The target is [ribosomal protein bS18]-alanine N-acetyltransferase from Desulfomicrobiaceae.

Target sequence: MGHRDSWRIVRLREDEAAAVAALEQMVFPSAWSADTYGRFLAQPSSWAAGAVVRELVGFVVGTVLGQEAEIVNLAVHPSWRRRGIGGALVQAALEAWGRSGVVRVMLEVREGNAAALGLYARCGFVPCGRRPRYYTDPVEDALVLIWGEAQQRCG

Starting binder: MDEREIRRRFERLLRRFRRSRGSPSERKRRARRDFYEFADDTGFDREDYKEFLLEFLEVVNKL

Predicted starting complex, target first:
Amino acid sequence: MGHRDSWRIVRLREDEAAAVAALEQMVFPSAWSADTYGRFLAQPSSWAAGAVVRELVGFVVGTVLGQEAEIVNLAVHPSWRRRGIGGALVQAALEAWGRSGVVRVMLEVREGNAAALGLYARCGFVPCGRRPRYYTDPVEDALVLIWGEAQQRCG
Amino acid sequence: MDEREIRRRFERLLRRFRRSRGSPSERKRRARRDFYEFADDTGFDREDYKEFLLEFLEVVNKL
């Protein structure tokens, strides 16, 4: 109940690279360094938003080229999960991208990540492909999901 | 596929982009599709995918 009121969605800039890197490291077995996130967030095609209480507790980063976008990473601090933050971050991206003319969004997700698959399905993503052994620690296939106009197979 | 062949294919993709015609938006859209095909054909893990994606973005954003 009060958790929605305790965080807000904000755009992130390259000066948040260290915070983004640190949070990614808590969620994924390997993560970009702060320097690498700085390079990514400096790109004109980059897009990022975070969920902030006093500190960053979730983020989404992606790319927009032409009328297509990709969610590159989505992470929520383990202590802040199951509070709607992931869905709010994805919705914020889709809304901002829709306003800018994006008609197609793509992402990868572990095939066994039922929570994330449910979240993306509720946001309108559908499976369109697979990348064998895309993830490590443990090794696992990715499903490729797509949102948007004329949803079609990715590959 | 070994790393040298992966690099050669990636460089060909970047050359196709540099030689392509059309609006910047259309050229970037086609390059993105070419990048996805390259990634699928190569069979990247997540770390490799993200590294090549960043290099790709650094090139296409100079248009």

Every structure and binding change below is a computed prediction, not a measurement.

## Candidate 1

Carrying Arg32Leu/Arg33Gln/Tyr36Gln/Arg46Ala, the modelled complex appears less stable than with the starting binder, which remains the current lead. Binder Arg46 forms a salt bridge with target Glu24 and hydrogen bonds to target Asn73 and the Ser30 backbone; alanine loses these. Binder Gln33 also gives up a salt bridge to target Glu68. These polar losses plausibly contribute, though no swap is isolated.

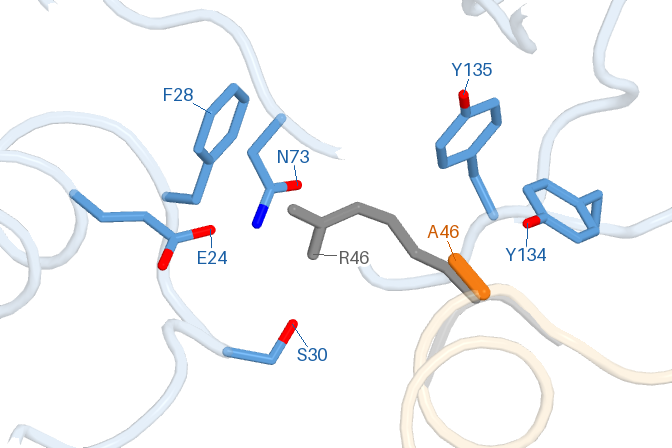
Arg46Ala, with the old side chain gray, the new one orange, and target residues including Glu24, Asn73 and Tyr134 blue. Dashes in these pictures mark polar contacts in a single prediction; the discussion ignores those that don't recur across predictions.

## Candidate 2

With Tyr36Phe/Asp40Met/Glu51Met/Leu57Ile included, the binder is predicted to outbind the current lead, and replaces it. Binder Met51 packs against target Trp32, which glutamate only grazed, and binder Ile57 stays against target Phe40 and Thr63. Binder Phe36 loses the hydrogen bond to target Glu70, while binder Met40 trades a salt bridge for packing with target Arg131. Added nonpolar contact may outweigh the lost polar bonds.

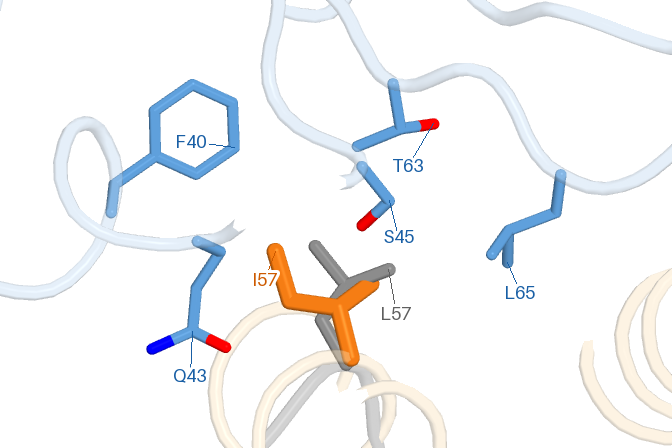
Leu57Ile beside target Phe40, Gln43, Thr63 and Leu65.

## Candidate 3

For the binder carrying Ala39Val/Phe44Glu/Glu47Asp/Leu53Arg, predicted association is strongly disfavored relative to the current lead. No reliable binding mode emerges, so new contacts are unknown. Binder Leu53 rests against target Val72 in the lead, and a long, charged arginine may suit that nonpolar contact poorly. All four swaps are dropped.

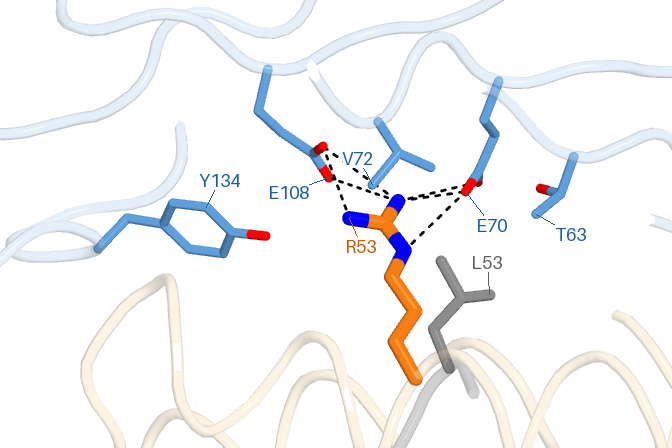
Leu53Arg with target Thr63, Glu70 and Val72.

## Candidate 4

The predicted binding change for Phe44Val/Leu54Lys is a large decrease, so the current lead stands. The binder cannot be placed with confidence. In the lead, its Leu54 lies against target Trp32, Arg39 and Phe40, where lysine would bring positive charge beside an arginine. Binder Phe44, in a loop, hardly reaches the target but might support the fold.

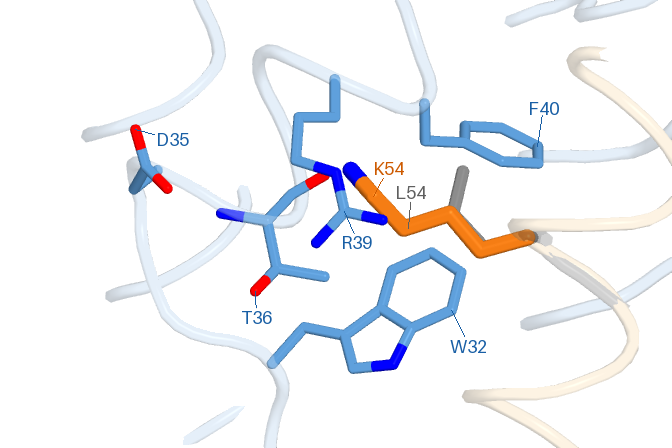
Leu54Lys laid onto the earlier pose, near target Trp32, Arg39 and Phe40.

## Candidate 5

Carrying Lys28Tyr/Leu53Tyr, the modelled complex appears far less stable than the current lead's, and neither swap is kept. Binder position 28 still contacts target Leu65. Binder Tyr53 keeps target Val72 and adds a hydrogen bond to target Thr63, while binder Glu47 loses its bond to target Ser30. These contacts do not explain so large a drop.

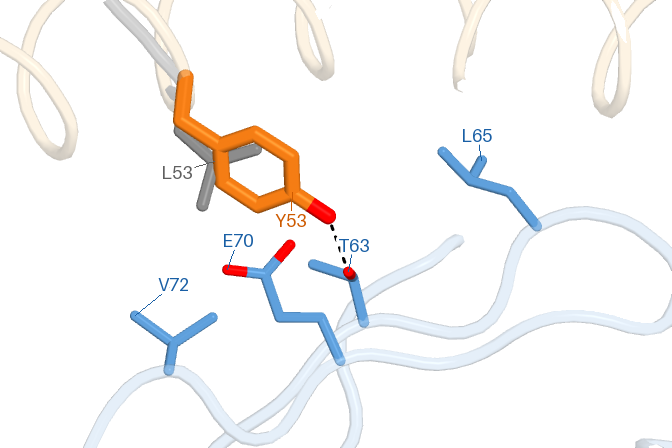
Leu53Tyr among target Thr63, Leu65, Glu70 and Val72.

## Candidate 6

With Phe44Met/Met51Ile/Leu54Trp/Phe56Asp included, the binder is expected to fall far short of the current lead, which stays. Its placement is uncertain. Aspartate puts charge where binder Phe56 covered target Leu65, and tryptophan may be too bulky for binder Leu54's site by target Trp32 and Phe40.

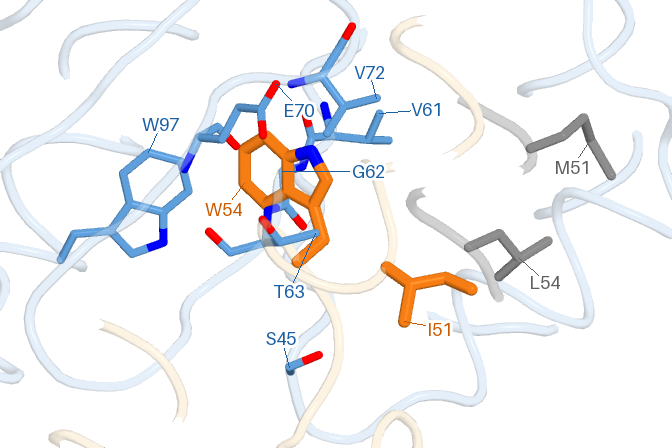
Leu54Trp/Met51Ile laid onto the earlier pose, with target Thr63, Glu70 and Val72.

## Candidate 7

For the binder carrying Glu47Asp/Asn61Glu, predicted association is on par with the current lead, which is retained. Binder Asp47 preserves the hydrogen bond to target Ser30. Binder Glu61 loses the bond to target Gln43 but still engages target Pro44 and Ser45. Both sites seem to accept a related polar side chain.

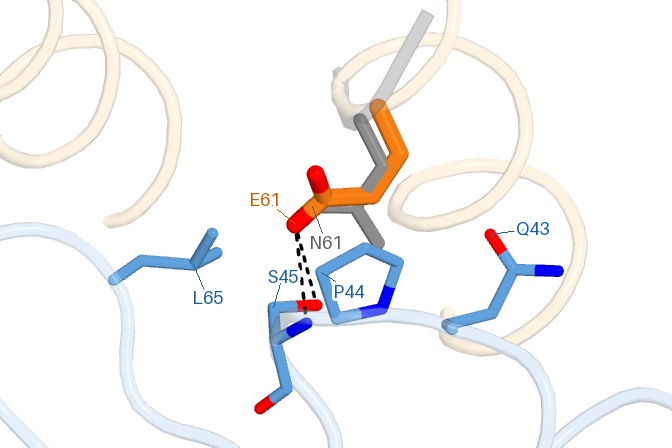
Asn61Glu beside target Gln43, Pro44 and Ser45.

## Candidate 8

The computed effect of Arg46Lys/Glu58Asp is a large decrease in binding, leaving the current lead in place. Both swaps conserve charge, yet binder Lys46 loses the salt bridge to target Glu24, and binder Asp58 the one to target Arg39. Binder Met51 and Leu54 also come off target Trp32. Side-chain reach and shape probably matter here beyond charge alone.

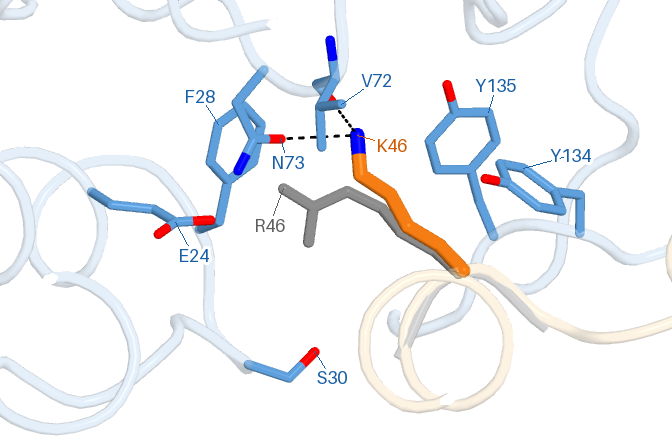
Arg46Lys with target Glu24, Asn73, Tyr134 and Tyr135.

## Candidate 9

Carrying Arg32Lys/Arg46Asp/Tyr49His/Glu58Met, the modelled complex appears much less stable than the current lead's, and is set aside. The binder docks differently: its position 49 leaves target Glu70 and Tyr134 for the target's Gln43–Ser45 loop, and its Met58 finds no consistent partner. In the original orientation, binder Asp46 would face acidic target Glu24, which may encourage the move.

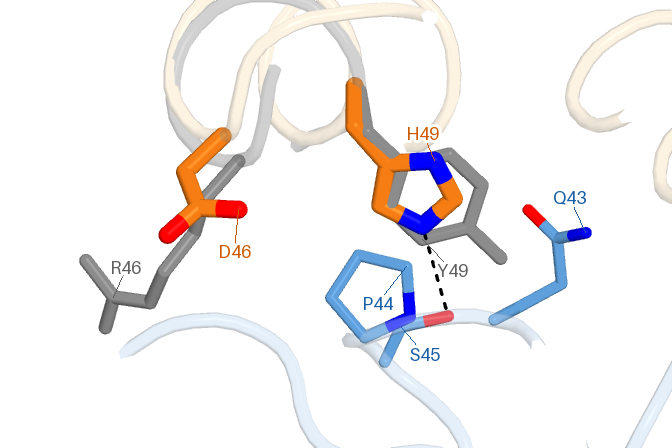
Tyr49His/Arg46Asp with the old binder laid onto the new pose, beside target Gln43, Pro44 and Ser45.

## Candidate 10

With Arg32Pro/Arg33Tyr/Leu53Trp/Ile57Thr included, the binder is predicted to underperform the current lead by a wide margin, and is discarded. No dependable arrangement is found. The swaps remove the binder arginines that pair with target Glu70 and Glu68, and proline may disrupt the binder's second helix.

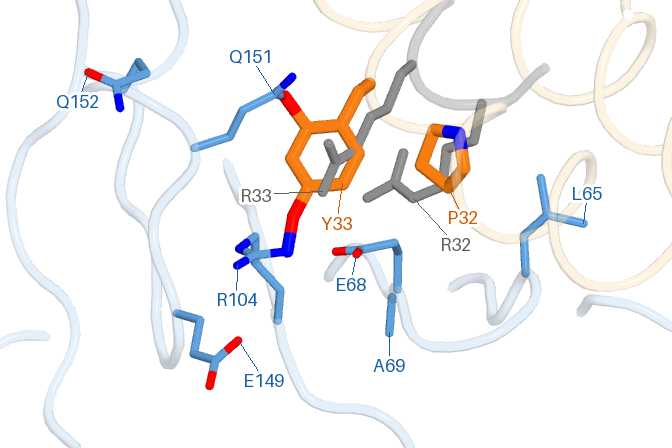
Arg32Pro/Arg33Tyr near target Leu65, Glu68 and Arg104.

## Candidate 11

For the binder carrying Arg33Glu/Tyr49Leu, computed association is heavily disfavored, so the current lead holds. The docking is unresolved. Binder Glu33 could repel target Glu68, arginine's former partner. Leucine also lacks the hydroxyl that bonds binder Tyr49 to target Glu70 and the ring that lies against target Arg131 and Tyr134.

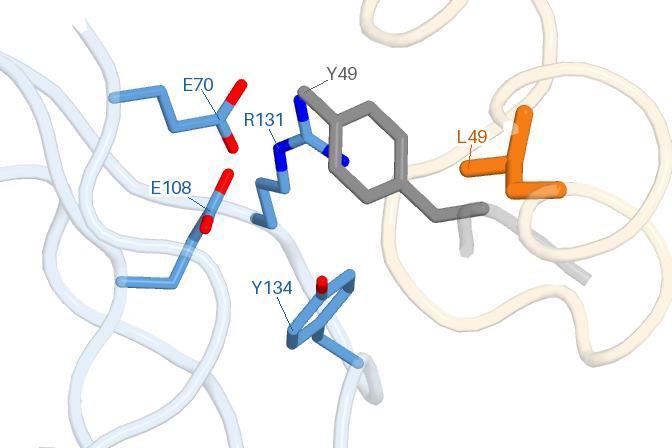
Tyr49Leu laid onto the earlier pose, with target Glu70, Arg131 and Tyr134.

## Candidate 12

The predicted binding change for Lys50Leu/Glu58Thr is a steep decrease from the current lead, and both swaps are dropped. Binder Leu50 still meets target Trp32 but cannot pair with target Glu24, and binder Thr58 loses the salt bridge to target Arg39. Neighboring packing thins too, suggesting that the charged side chains help seat the binder's third helix.

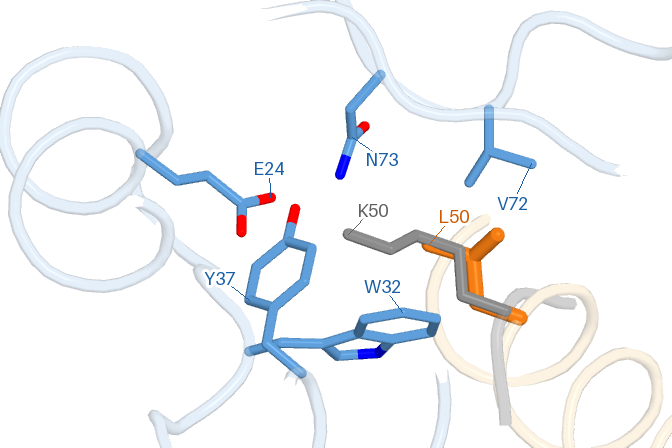
Lys50Leu among target Glu24, Trp32, Val72 and Asn73.

## Candidate 13

Carrying Arg29Tyr/Leu53Arg, the modelled complex appears far less stable, and the current lead is unchanged. There is no trustworthy placement to inspect. In the lead, binder Arg29 contacts target Glu68 and binder Leu53 contacts target Val72. Another collapse involving Leu53Arg strengthens the suspicion against it, although it is again accompanied.

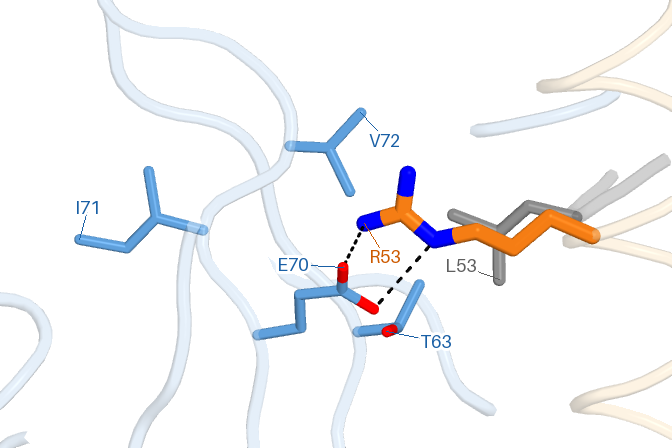
Leu53Arg beside target Thr63, Glu70, Ile71 and Val72.

## Candidate 14

With Arg32Tyr/Phe36Leu included, the binder is expected to outbind the current lead, and takes its place. Binder Tyr32 keeps arginine's packing against target Leu65 and Glu68, and replaces the salt bridge to target Glu70 with a hydrogen bond. Binder Leu36 retains target Met106 but releases target Cys154 and Gly155. A hydroxyl-bearing ring may suit this mixed nonpolar and acidic patch, but either swap could account for the gain.

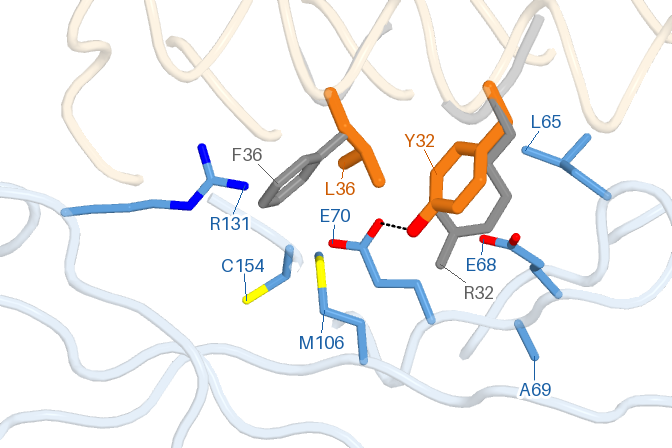
Arg32Tyr/Phe36Leu with target Leu65, Glu68, Glu70 and Met106.

## Candidate 15

For the binder carrying Met40Tyr/Arg46Tyr/Tyr49Leu/Lys50Gly, predicted association is strongly disfavored, and the current lead stays. No clear binding mode remains. The swaps remove binder side chains that bond to target Glu24, Glu70 and Asn73, including Lys50, which in this lead reaches target Asn73 and the Val72 backbone. Glycine may also loosen the helix.

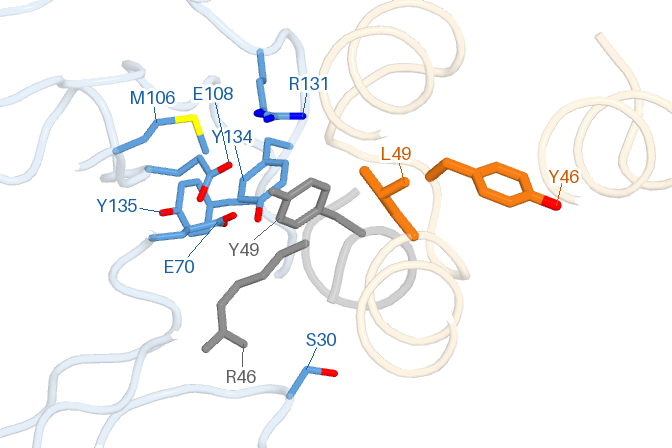
Arg46Tyr/Tyr49Leu laid onto the earlier pose, near target Glu70, Tyr134 and Tyr135.

## Candidate 16

The computed binding change for Ser25Glu/Met40Asp is essentially none, so the current lead is kept. Binder Glu25 gains a hydrogen bond to the backbone of target Gly66, which serine only brushed. Binder Asp40 restores the salt bridge to target Arg131 in place of methionine's packing. Either contact may serve, unless the two swaps offset each other.

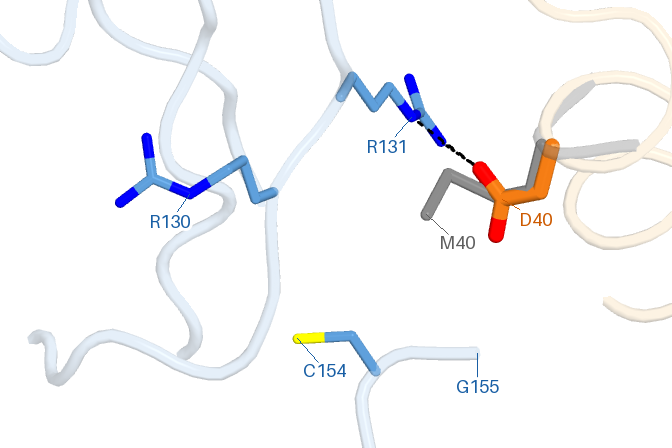
Met40Asp beside target Arg130 and Arg131.

## Candidate 17

Carrying Glu47Arg/Glu58Gln, the modelled complex appears much less stable than the current lead's, and neither swap is kept. Its geometry is uncertain. Neutral glutamine cannot reproduce binder Glu58's salt bridge to target Arg39, a plausible cost. Binder Glu47 only skims target Ser30, but reversing its charge could also contribute.

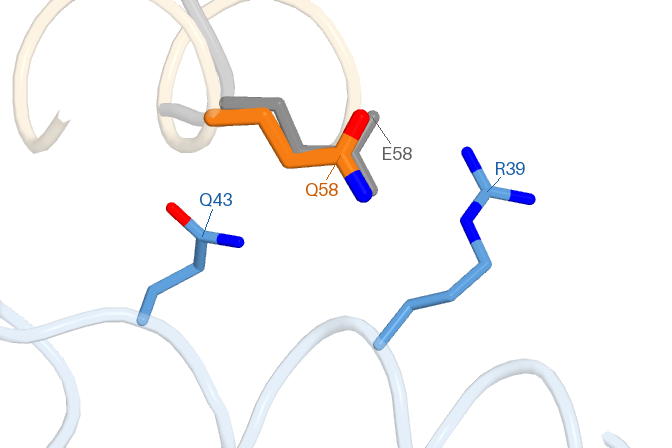
Glu58Gln laid onto the earlier pose, with target Arg39 and Gln43.

## What the predictions favor

The best design is candidate 14, which has a confidently modelled interface and is predicted to bind better than the start. It carries Arg32Tyr/Tyr36Leu/Asp40Met/Glu51Met/Leu57Ile.

Final binder: MDEREIRRRFERLLRRFRRSRGSPSERKRRAYRDFLEFAMDTGFDREDYKMFLLEFIEVVNKL

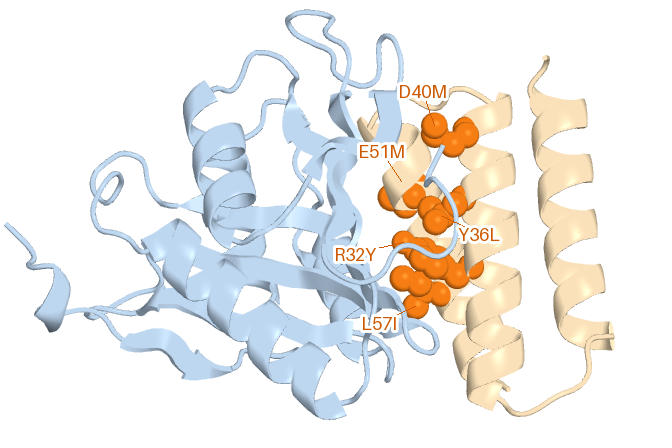
The final complex, with the target pale blue, the binder pale orange and side chains that differ from the start as orange spheres.

The predictions favor a third binder helix with long polar anchors: Arg46 for target Glu24 and Asn73, Tyr49 for target Glu70 and Tyr134, Lys50 for target Val72 and Asn73, and Glu58 for target Arg39. Every candidate altering one of these fares worse, though always with other swaps present. Between them, nonpolar binder Met51, Leu54, Phe56 and Ile57 cover target Trp32, Phe40 and Leu65.

On the binder's second helix, the favored combination is Arg29 and Arg33 for target Glu68, Tyr32 for target Leu65 and Glu70, and Leu36 for target Met106. There seems to be latitude for methionine or aspartate at binder position 40, either acid at 47, and asparagine or glutamate at 61.

The predictions argue against shortening or neutralizing the anchors, placing charge at binder positions 54 or 56, enlarging binder Leu53, and putting proline or glycine in the contacting helices. Each caution is inferred from combined swaps.